# Antibody Fv mutations against a DUF2187 domain-containing protein

Target, a DUF2187 domain-containing protein: MLNIEVGKSYICKPIGVTNEVVGYIEHTYTNTAVVLVESYEQCDHFVIDEKQFRVLVKLTDIYAPVEMVS

Starting Fv, with heavy (HC) and light (LC) chains each numbered sequentially: VH: QVQLVQSGAEVKKPGSSVKVSCKASGGTFSDYYYSWVRQAPGQGLEYLGYINPQIGLTRYNQKFKGRVTITADKSTSTAYMELSSLRSEDTAVYYCARSYIGIKDFEGLDYWGQGTMVTVSS VL: DVVMTQSPLSLPVTLGQPASISCRSSQSVYHKYLGNLFYWFQQRPGQSPRRLIYKGSNRASGVPDRFSGSGSGTDFTLKISRVEAEDVGVYYCMQSLQLPHTFGQGTKLEIK

Predicted complex (target, then binder):
Amino acid sequence: MLNIEVGKSYICKPIGVTNEVVGYIEHTYTNTAVVLVESYEQCDHFVIDEKQFRVLVKLTDIYAPVEMVS
Amino acid sequence: QVQLVQSGAEVKKPGSSVKVSCKASGGTFSDYYYSWVRQAPGQGLEYLGYINPQIGLTRYNQKFKGRVTITADKSTSTAYMELSSLRSEDTAVYYCARSYIGIKDFEGLDYWGQGTMVTVSS
Amino acid sequence: DVVMTQSPLSLPVTLGQPASISCRSSQSVYHKYLGNLFYWFQQRPGQSPRRLIYKGSNRASGVPDRFSGSGSGTDFTLKISRVEAEDVGVYYCMQSLQLPHTFGQGTKLEIK
């Protein structure tokens, strides 16, 4: 079971975005998290830019940590 | 045509600070992370940290925590690295390098600046 | 920190002959979703490093096909099928799985 931690980065599949992203968890709710997008596929740029780089992700769509933390 | 052009060589006294610039030309500045890597004379490569200019996110090598500051100015397409409380062992060539913000090569340092020699001596 | 250990550290080679450089990491650099977060760089005398291989085995744009990377997890190899004079320099491996990203000590390739 993956423990999702605020302030850590994960690879995840956001709601309304075609491809996976890497981003860090800003806040969690019961079933979702707000993720600040760090890395993404260029074809998703317009959608992510419209969302001001903050995307909503179901907790079940957060797949693995990405160890980019100091 | 993408280029990373760094500021000129610096000679510094121990205890002072240095700020090195890295101007990107060609392409879109905010499509890349900007990393800093140093190389002491005759030695290997040491990673310092990076900035994602699009969101302002920085991450640092803990070895340099408190002494290194990485910033970016989107209006001039320039990344900066400042190293404070300089010691003789900070004498090195400092490189900026970029990584495309995409996942495919993930922080892969695909293009490097020419390097900036920083010499710390009394 | 992940320790990256290269061998050999010095590699004299006859022009036209193959060369092989190995790099071992102190722990796996494989990410389930991102793959092998492992890279090879070349630094010619007096120049900045240049990326040769990303994610273990993918040749960077503009890199001649005589360069190839292989390996997975903890053990990686850079091969040059036929060494040319322009290949002189120091070769570094790097991992990006953990911060700080870390490099091997370098392998100096020289022509005999």

Every structure, gain, loss and neutral result below is computed rather than measured.

## 1. HC Y50F, L57H and F106Y

HC Tyr50 has no steady target contact, HC Leu57 rests against target Glu38, and HC Phe106 covers target Val22, Val66 and Met68. With all three replaced, predicted affinity falls, and the starting design stays.

Phe50 reaches target Ser70, His57 meets target Tyr24 and Leu36, and Tyr106 shifts to target Val69 and Ser70. HC Ile101 loses its backbone hydrogen bond with target Tyr40, which may contribute to the decline.

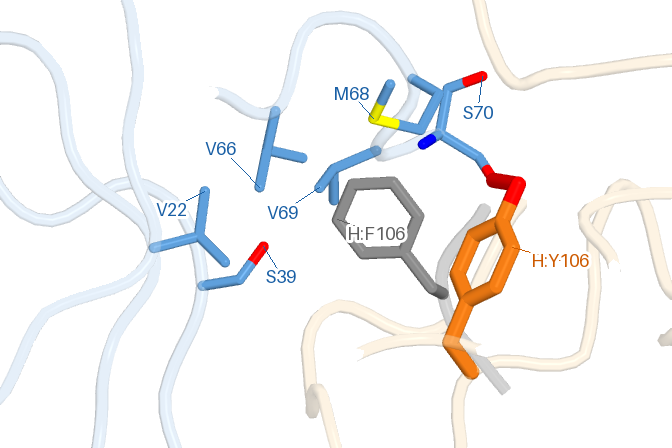
HC F106Y, with the old side chain gray, the new one orange, and target residues including Val22, Met68 and Ser70 blue. The close-ups each come from a single predicted structure, whose polar contacts are dashed; some don't hold up in repeat predictions, and the text doesn't count them.

## 2. LC Y33W

LC Tyr33 lies against target Ile11, Tyr63 and Ala64. The tryptophan mutant is predicted to bind about as well and is not kept. Its larger ring touches the same residues, apparently adding nothing useful.

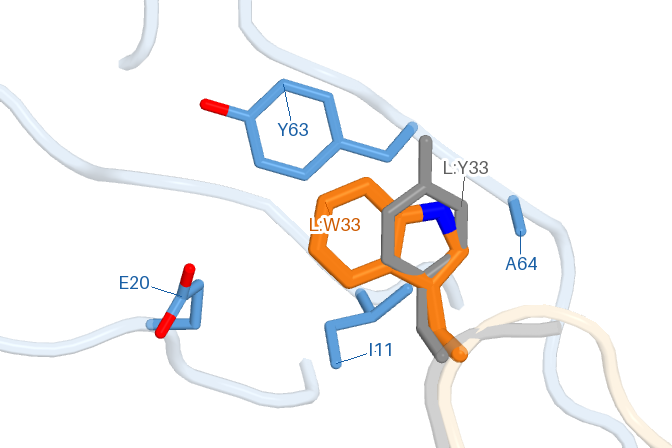
LC Y33W beside target Ile11, Tyr63 and Ala64.

## 3. HC L57M, HC F106N and LC L99N

HC Leu57 touches target Glu38, HC Phe106 covers target Val22, Val66 and Met68, and LC Leu99 meets target Ser70. Predicted affinity rises sharply, making this the best design so far.

Met57 spans target Tyr24 and Glu38, while Asn106 only grazes target Val69 and Ser70. Asn99 contacts target Glu67 and Met68, and its backbone hydrogen-bonds to Glu67. HC Tyr47 and Tyr50 also gain contact with Met68. Removing the bulky ring at HC 106 may let the target's C-terminal tail settle between the chains, although no mutation is tested alone here.

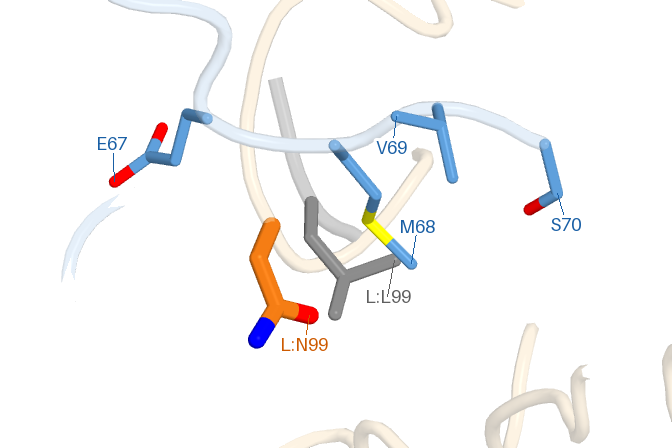
LC L99N with target Glu67 through Ser70.

## 4. HC Y33W, LC Y33E and LC H101V

HC Tyr33 hydrogen-bonds to target Ser39 and the Glu38 backbone. LC Tyr33 covers the target's Ile11 patch, and LC His101 contacts target Met68 and Ser70. This mutant is predicted to bind far worse and is discarded.

No reliable pose emerges. Losing the HC tyrosine's hydroxyl and placing a charge on a hydrophobic patch are both plausible causes.

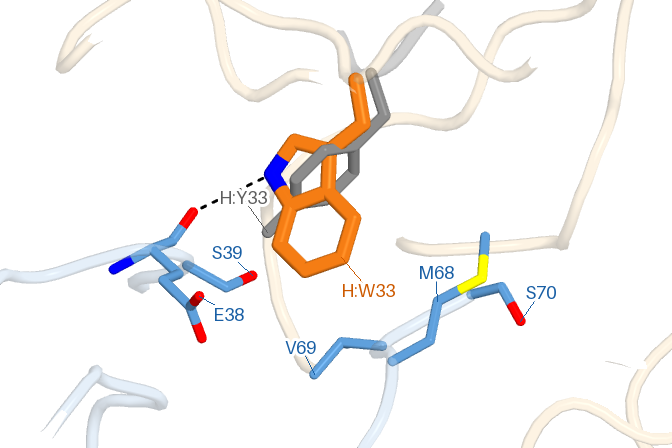
HC Y33W near target Glu38, Ser39 and Val69.

## 5. LC Y33M

Methionine replaces the ring that sits on target Ile11, Tyr63 and Ala64. Predicted affinity falls steeply, so tyrosine stays.

Met33 touches the same residues, but tail contacts weaken elsewhere, including loss of the hydrogen bond from LC His101 to target Ser70. Since tryptophan is tolerated, this patch probably prefers a flat, rigid ring to a flexible chain.

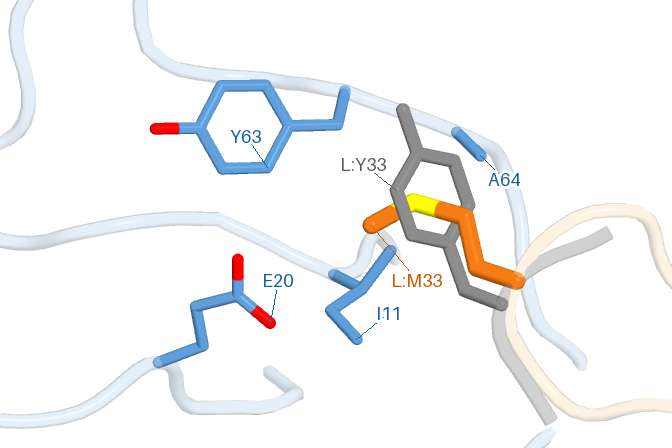
LC Y33M beside target Ile11, Tyr63 and Ala64.

## 6. HC K104F

HC Lys104, in CDR-H3, lies against target Glu41 and hydrogen-bonds to it through the backbone. With phenylalanine, the design is predicted to bind much worse, and lysine is retained.

The mutant cannot be placed with confidence. A likely cost is the exchange of a positive charge for a hydrophobic ring beside an acidic residue.

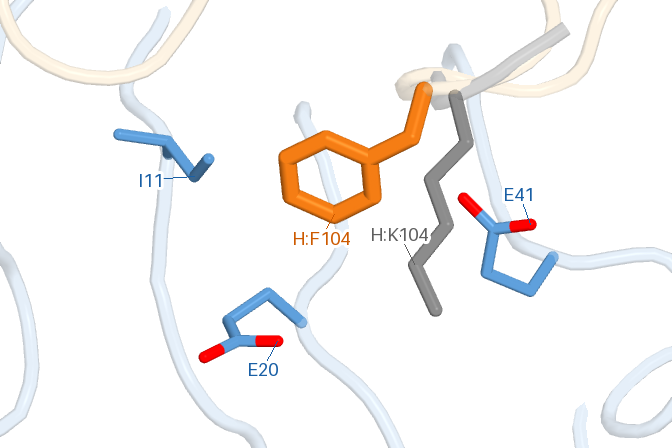
HC K104F with target Ile11, Glu20 and Glu41.

## 7. HC Y33I, HC S35T and LC Q98L

HC Tyr33 hydrogen-bonds to target Glu38 and Ser39, HC Ser35 brushes target Ser70, and LC Gln98 leans on target Glu67. A large fall in predicted affinity rules this combination out.

Neither Ile33 nor Thr35 holds a steady contact, and Leu98 scarcely reaches Glu67. Isoleucine cannot replace the tyrosine's hydrogen bonds, a likely explanation that the combined mutations leave unproven.

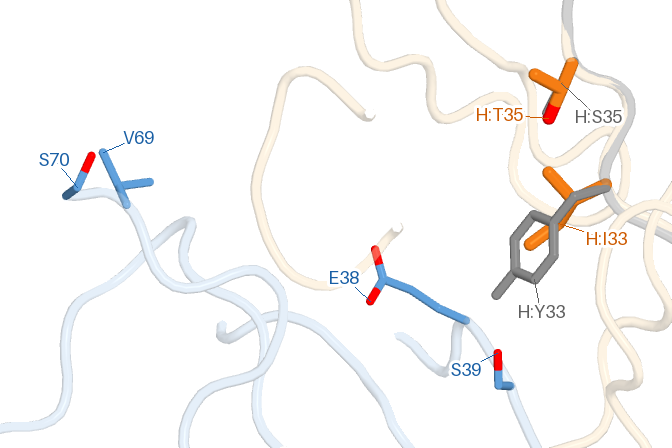
HC Y33I and S35T with target Glu38, Ser39, Val69 and Ser70.

## 8. HC M57N, HC I103N and LC H101Y

HC Met57 spans target Tyr24 and Glu38, HC Ile103 sits on target Val21, Val22 and Ser39, and LC His101 meets target Met68 and Ser70. The mutant is predicted to bind far worse and is dropped.

Its pose is uncertain. The polar asparagines may give up hydrophobic packing, and tyrosine may crowd the target's tail.

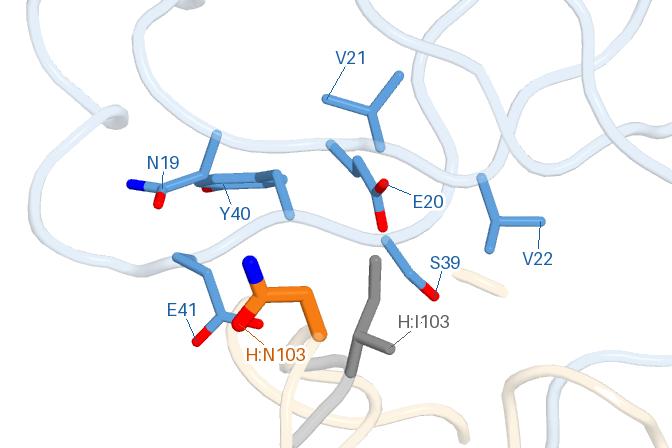
HC I103N, overlaid on the earlier design's pose, near target Val21, Val22 and Ser39.

## 9. LC H101P

LC His101, in CDR-L3, contacts target Met68 and hydrogen-bonds to target Ser70. Predicted affinity rises with proline, which is carried forward.

Pro101 keeps only the Met68 contact, so contacts alone do not explain the gain. The compact, nonpolar ring may suit methionine or stiffen the loop.

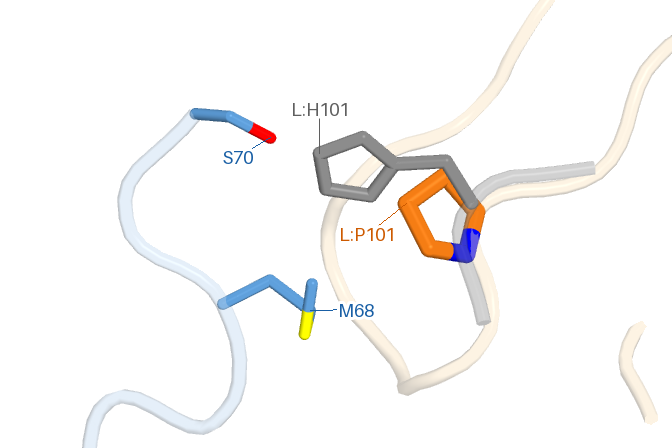
LC H101P beside target Met68 and Ser70.

## 10. HC Y100P, HC I103M and LC P101Y

HC Tyr100 grazes target Gln42, HC Ile103 covers target Val21 and Val22, and LC Pro101 touches target Met68. Predicted affinity falls sharply, and none of the mutations is kept.

There is no dependable pose to inspect. Proline could distort CDR-H3, or either of the other replacements could fit poorly.

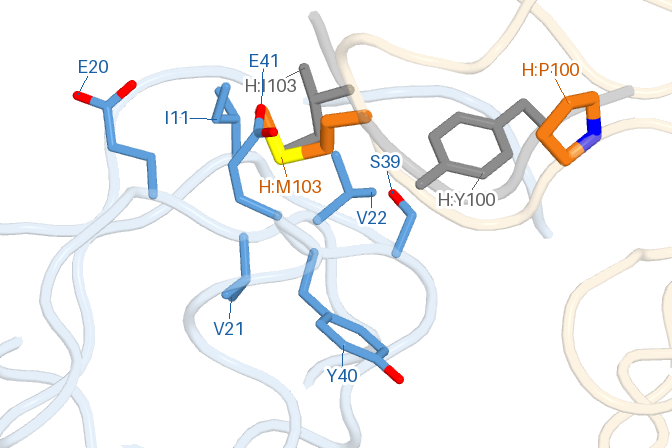
HC I103M and Y100P with target Val21, Val22 and Ser39 through Glu41.

## 11. HC G102S

HC Gly102 makes only glancing contact with target Tyr40 and Glu41. The serine mutant is predicted to bind better and becomes the best design so far.

Ser102 hydrogen-bonds to Glu41, and HC Lys104 gains a hydrogen bond to target Asn19. A small hydroxyl donor seems well matched to the nearby carboxylate.

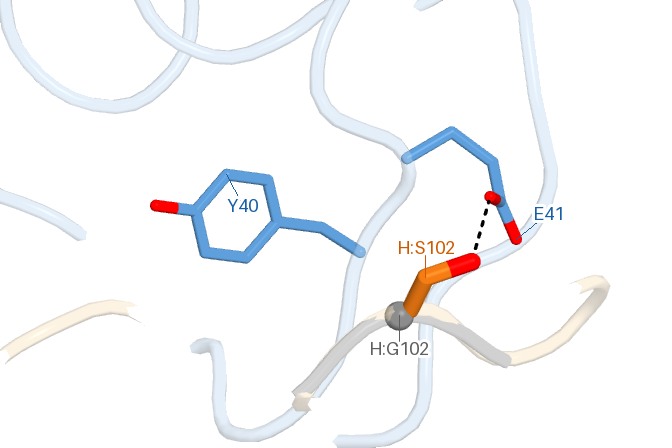
HC G102S beside target Tyr40 and Glu41.

## 12. LC N99L

LC Asn99 contacts target Glu67 and Met68. Restoring the original leucine leaves predicted affinity essentially unchanged, and asparagine stays.

Leu99 keeps both contacts and the backbone hydrogen bond to Glu67. This suggests that the gain in mutant 3 owes more to its HC mutations.

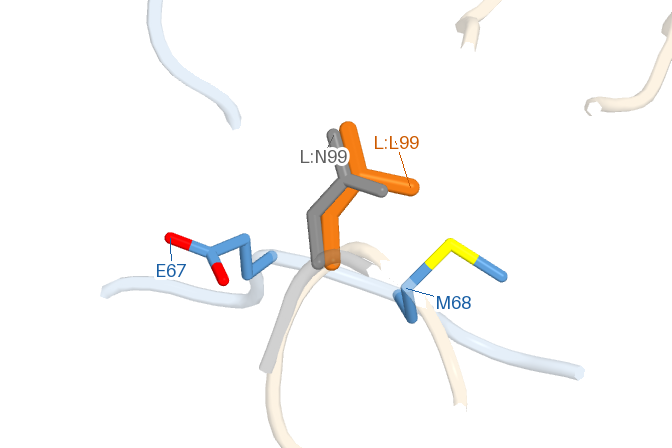
LC N99L beside target Glu67 and Met68.

## 13. LC Y33W

In the updated design, LC Tyr33 still covers target Ile11, Tyr63 and Ala64. Predicted affinity holds roughly level with tryptophan, so tyrosine remains. Trp33 retains Ile11 and Tyr63 but not Ala64, consistent with either ring being sufficient.

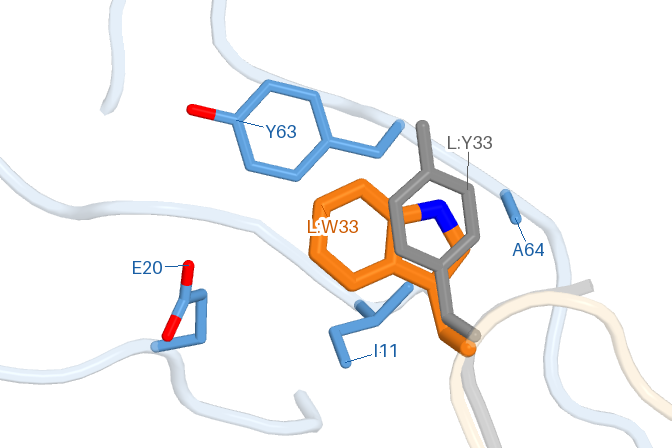
LC Y33W with target Ile11, Glu20, Tyr63 and Ala64.

## 14. HC R59Q, LC L97P and LC N99D

HC Arg59 forms a salt bridge with target Glu38 and a hydrogen bond to target Ser9. LC Asn99 contacts target Glu67 and Met68, which LC Leu97 only skims. This mutant is predicted to bind much worse and is set aside.

Its binding geometry is unresolved. Glutamine cannot form the salt bridge, aspartate may repel Glu67, and proline may reshape CDR-L3.

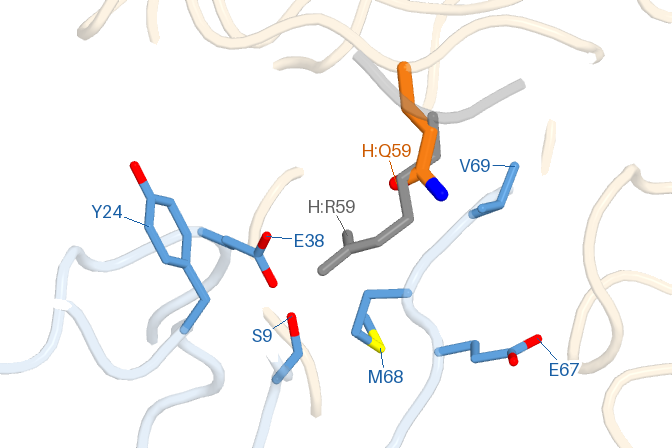
HC R59Q near target Ser9, Tyr24 and Glu38.

## 15. HC Y100I

HC Tyr100 hardly reaches target Gln42. The isoleucine mutant is predicted to bind about equally well and is not adopted.

Ile100 has no lasting target contact. HC Ile101 loses its backbone hydrogen bonds to target Ser39 and Tyr40, perhaps offset by a new one from HC Gln54 to Tyr40.

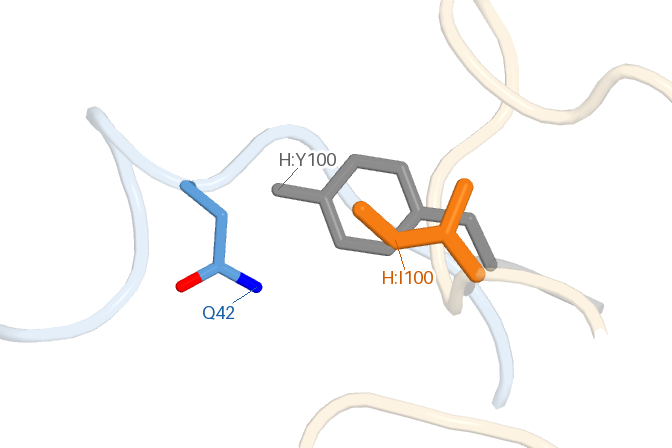
HC Y100I near target Gln42.

## 16. HC Q54Y

HC Gln54, in CDR-H2, rests on target Phe53. With tyrosine, predicted affinity falls, so glutamine stays.

Tyr54 keeps that contact and adds a hydrogen bond to target Asp49. The contacts therefore leave the decline unexplained.

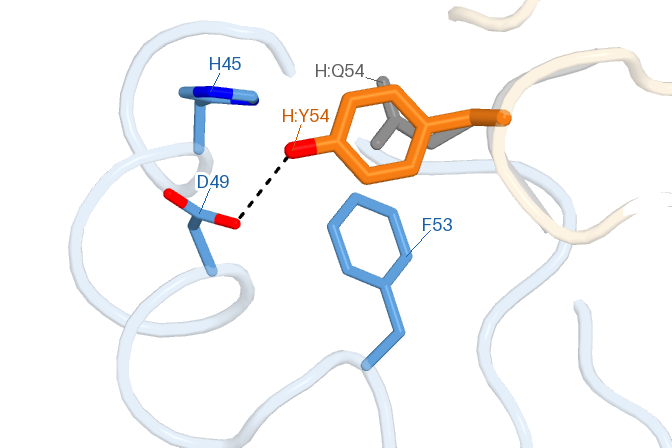
HC Q54Y with target His45, Asp49 and Phe53.

## The final design

The best design overall carries HC L57M, G102S and F106N with LC L99N and H101P. It is predicted to bind far better than the starting Fv.

Final sequence: VH: QVQLVQSGAEVKKPGSSVKVSCKASGGTFSDYYYSWVRQAPGQGLEYLGYINPQIGMTRYNQKFKGRVTITADKSTSTAYMELSSLRSEDTAVYYCARSYISIKDNEGLDYWGQGTMVTVSS VL: DVVMTQSPLSLPVTLGQPASISCRSSQSVYHKYLGNLFYWFQQRPGQSPRRLIYKGSNRASGVPDRFSGSGSGTDFTLKISRVEAEDVGVYYCMQSLQNPPTFGQGTKLEIK

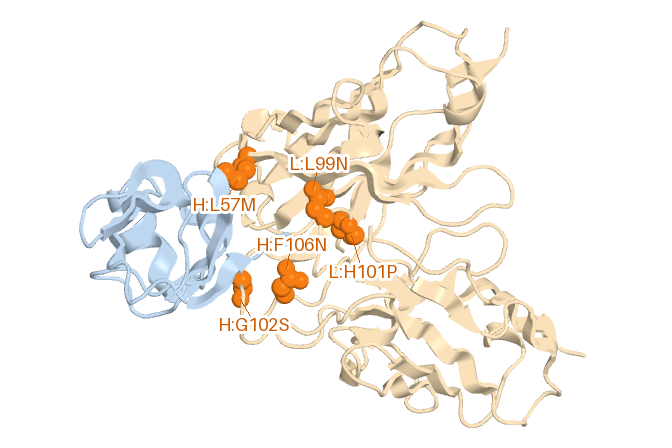
The final complex, with the target pale blue, the binder pale orange, and side chains that differ from the start as orange spheres.

## What this target wants from a binder

The predictions favor polar partners along target Glu38 to Glu41: a hydroxyl-bearing ring at HC 33, a small hydrogen-bond donor at HC 102, and positive side chains at HC 59 and 104. HC Asn52 and the Ile101 backbone add hydrogen bonds, while HC Ile103 supplies hydrophobic packing on target Val21 and Val22. Support for HC 33, 59 and 103 comes only from contacts and combined mutations.

They also favor an aromatic ring at LC 33 against target Ile11 and Tyr63, and a nonpolar seat for target Met68 formed by HC Tyr47, HC Tyr50 and LC Pro101. HC Met57 and Asn106 are favored in combination, while LC 99 accepts leucine and HC 100 accepts isoleucine.

The predictions argue against methionine at LC 33, phenylalanine at HC 104 and tyrosine at HC 54. Less certainly, they also discourage removing the side chains that hydrogen-bond to target Glu38 and Ser39.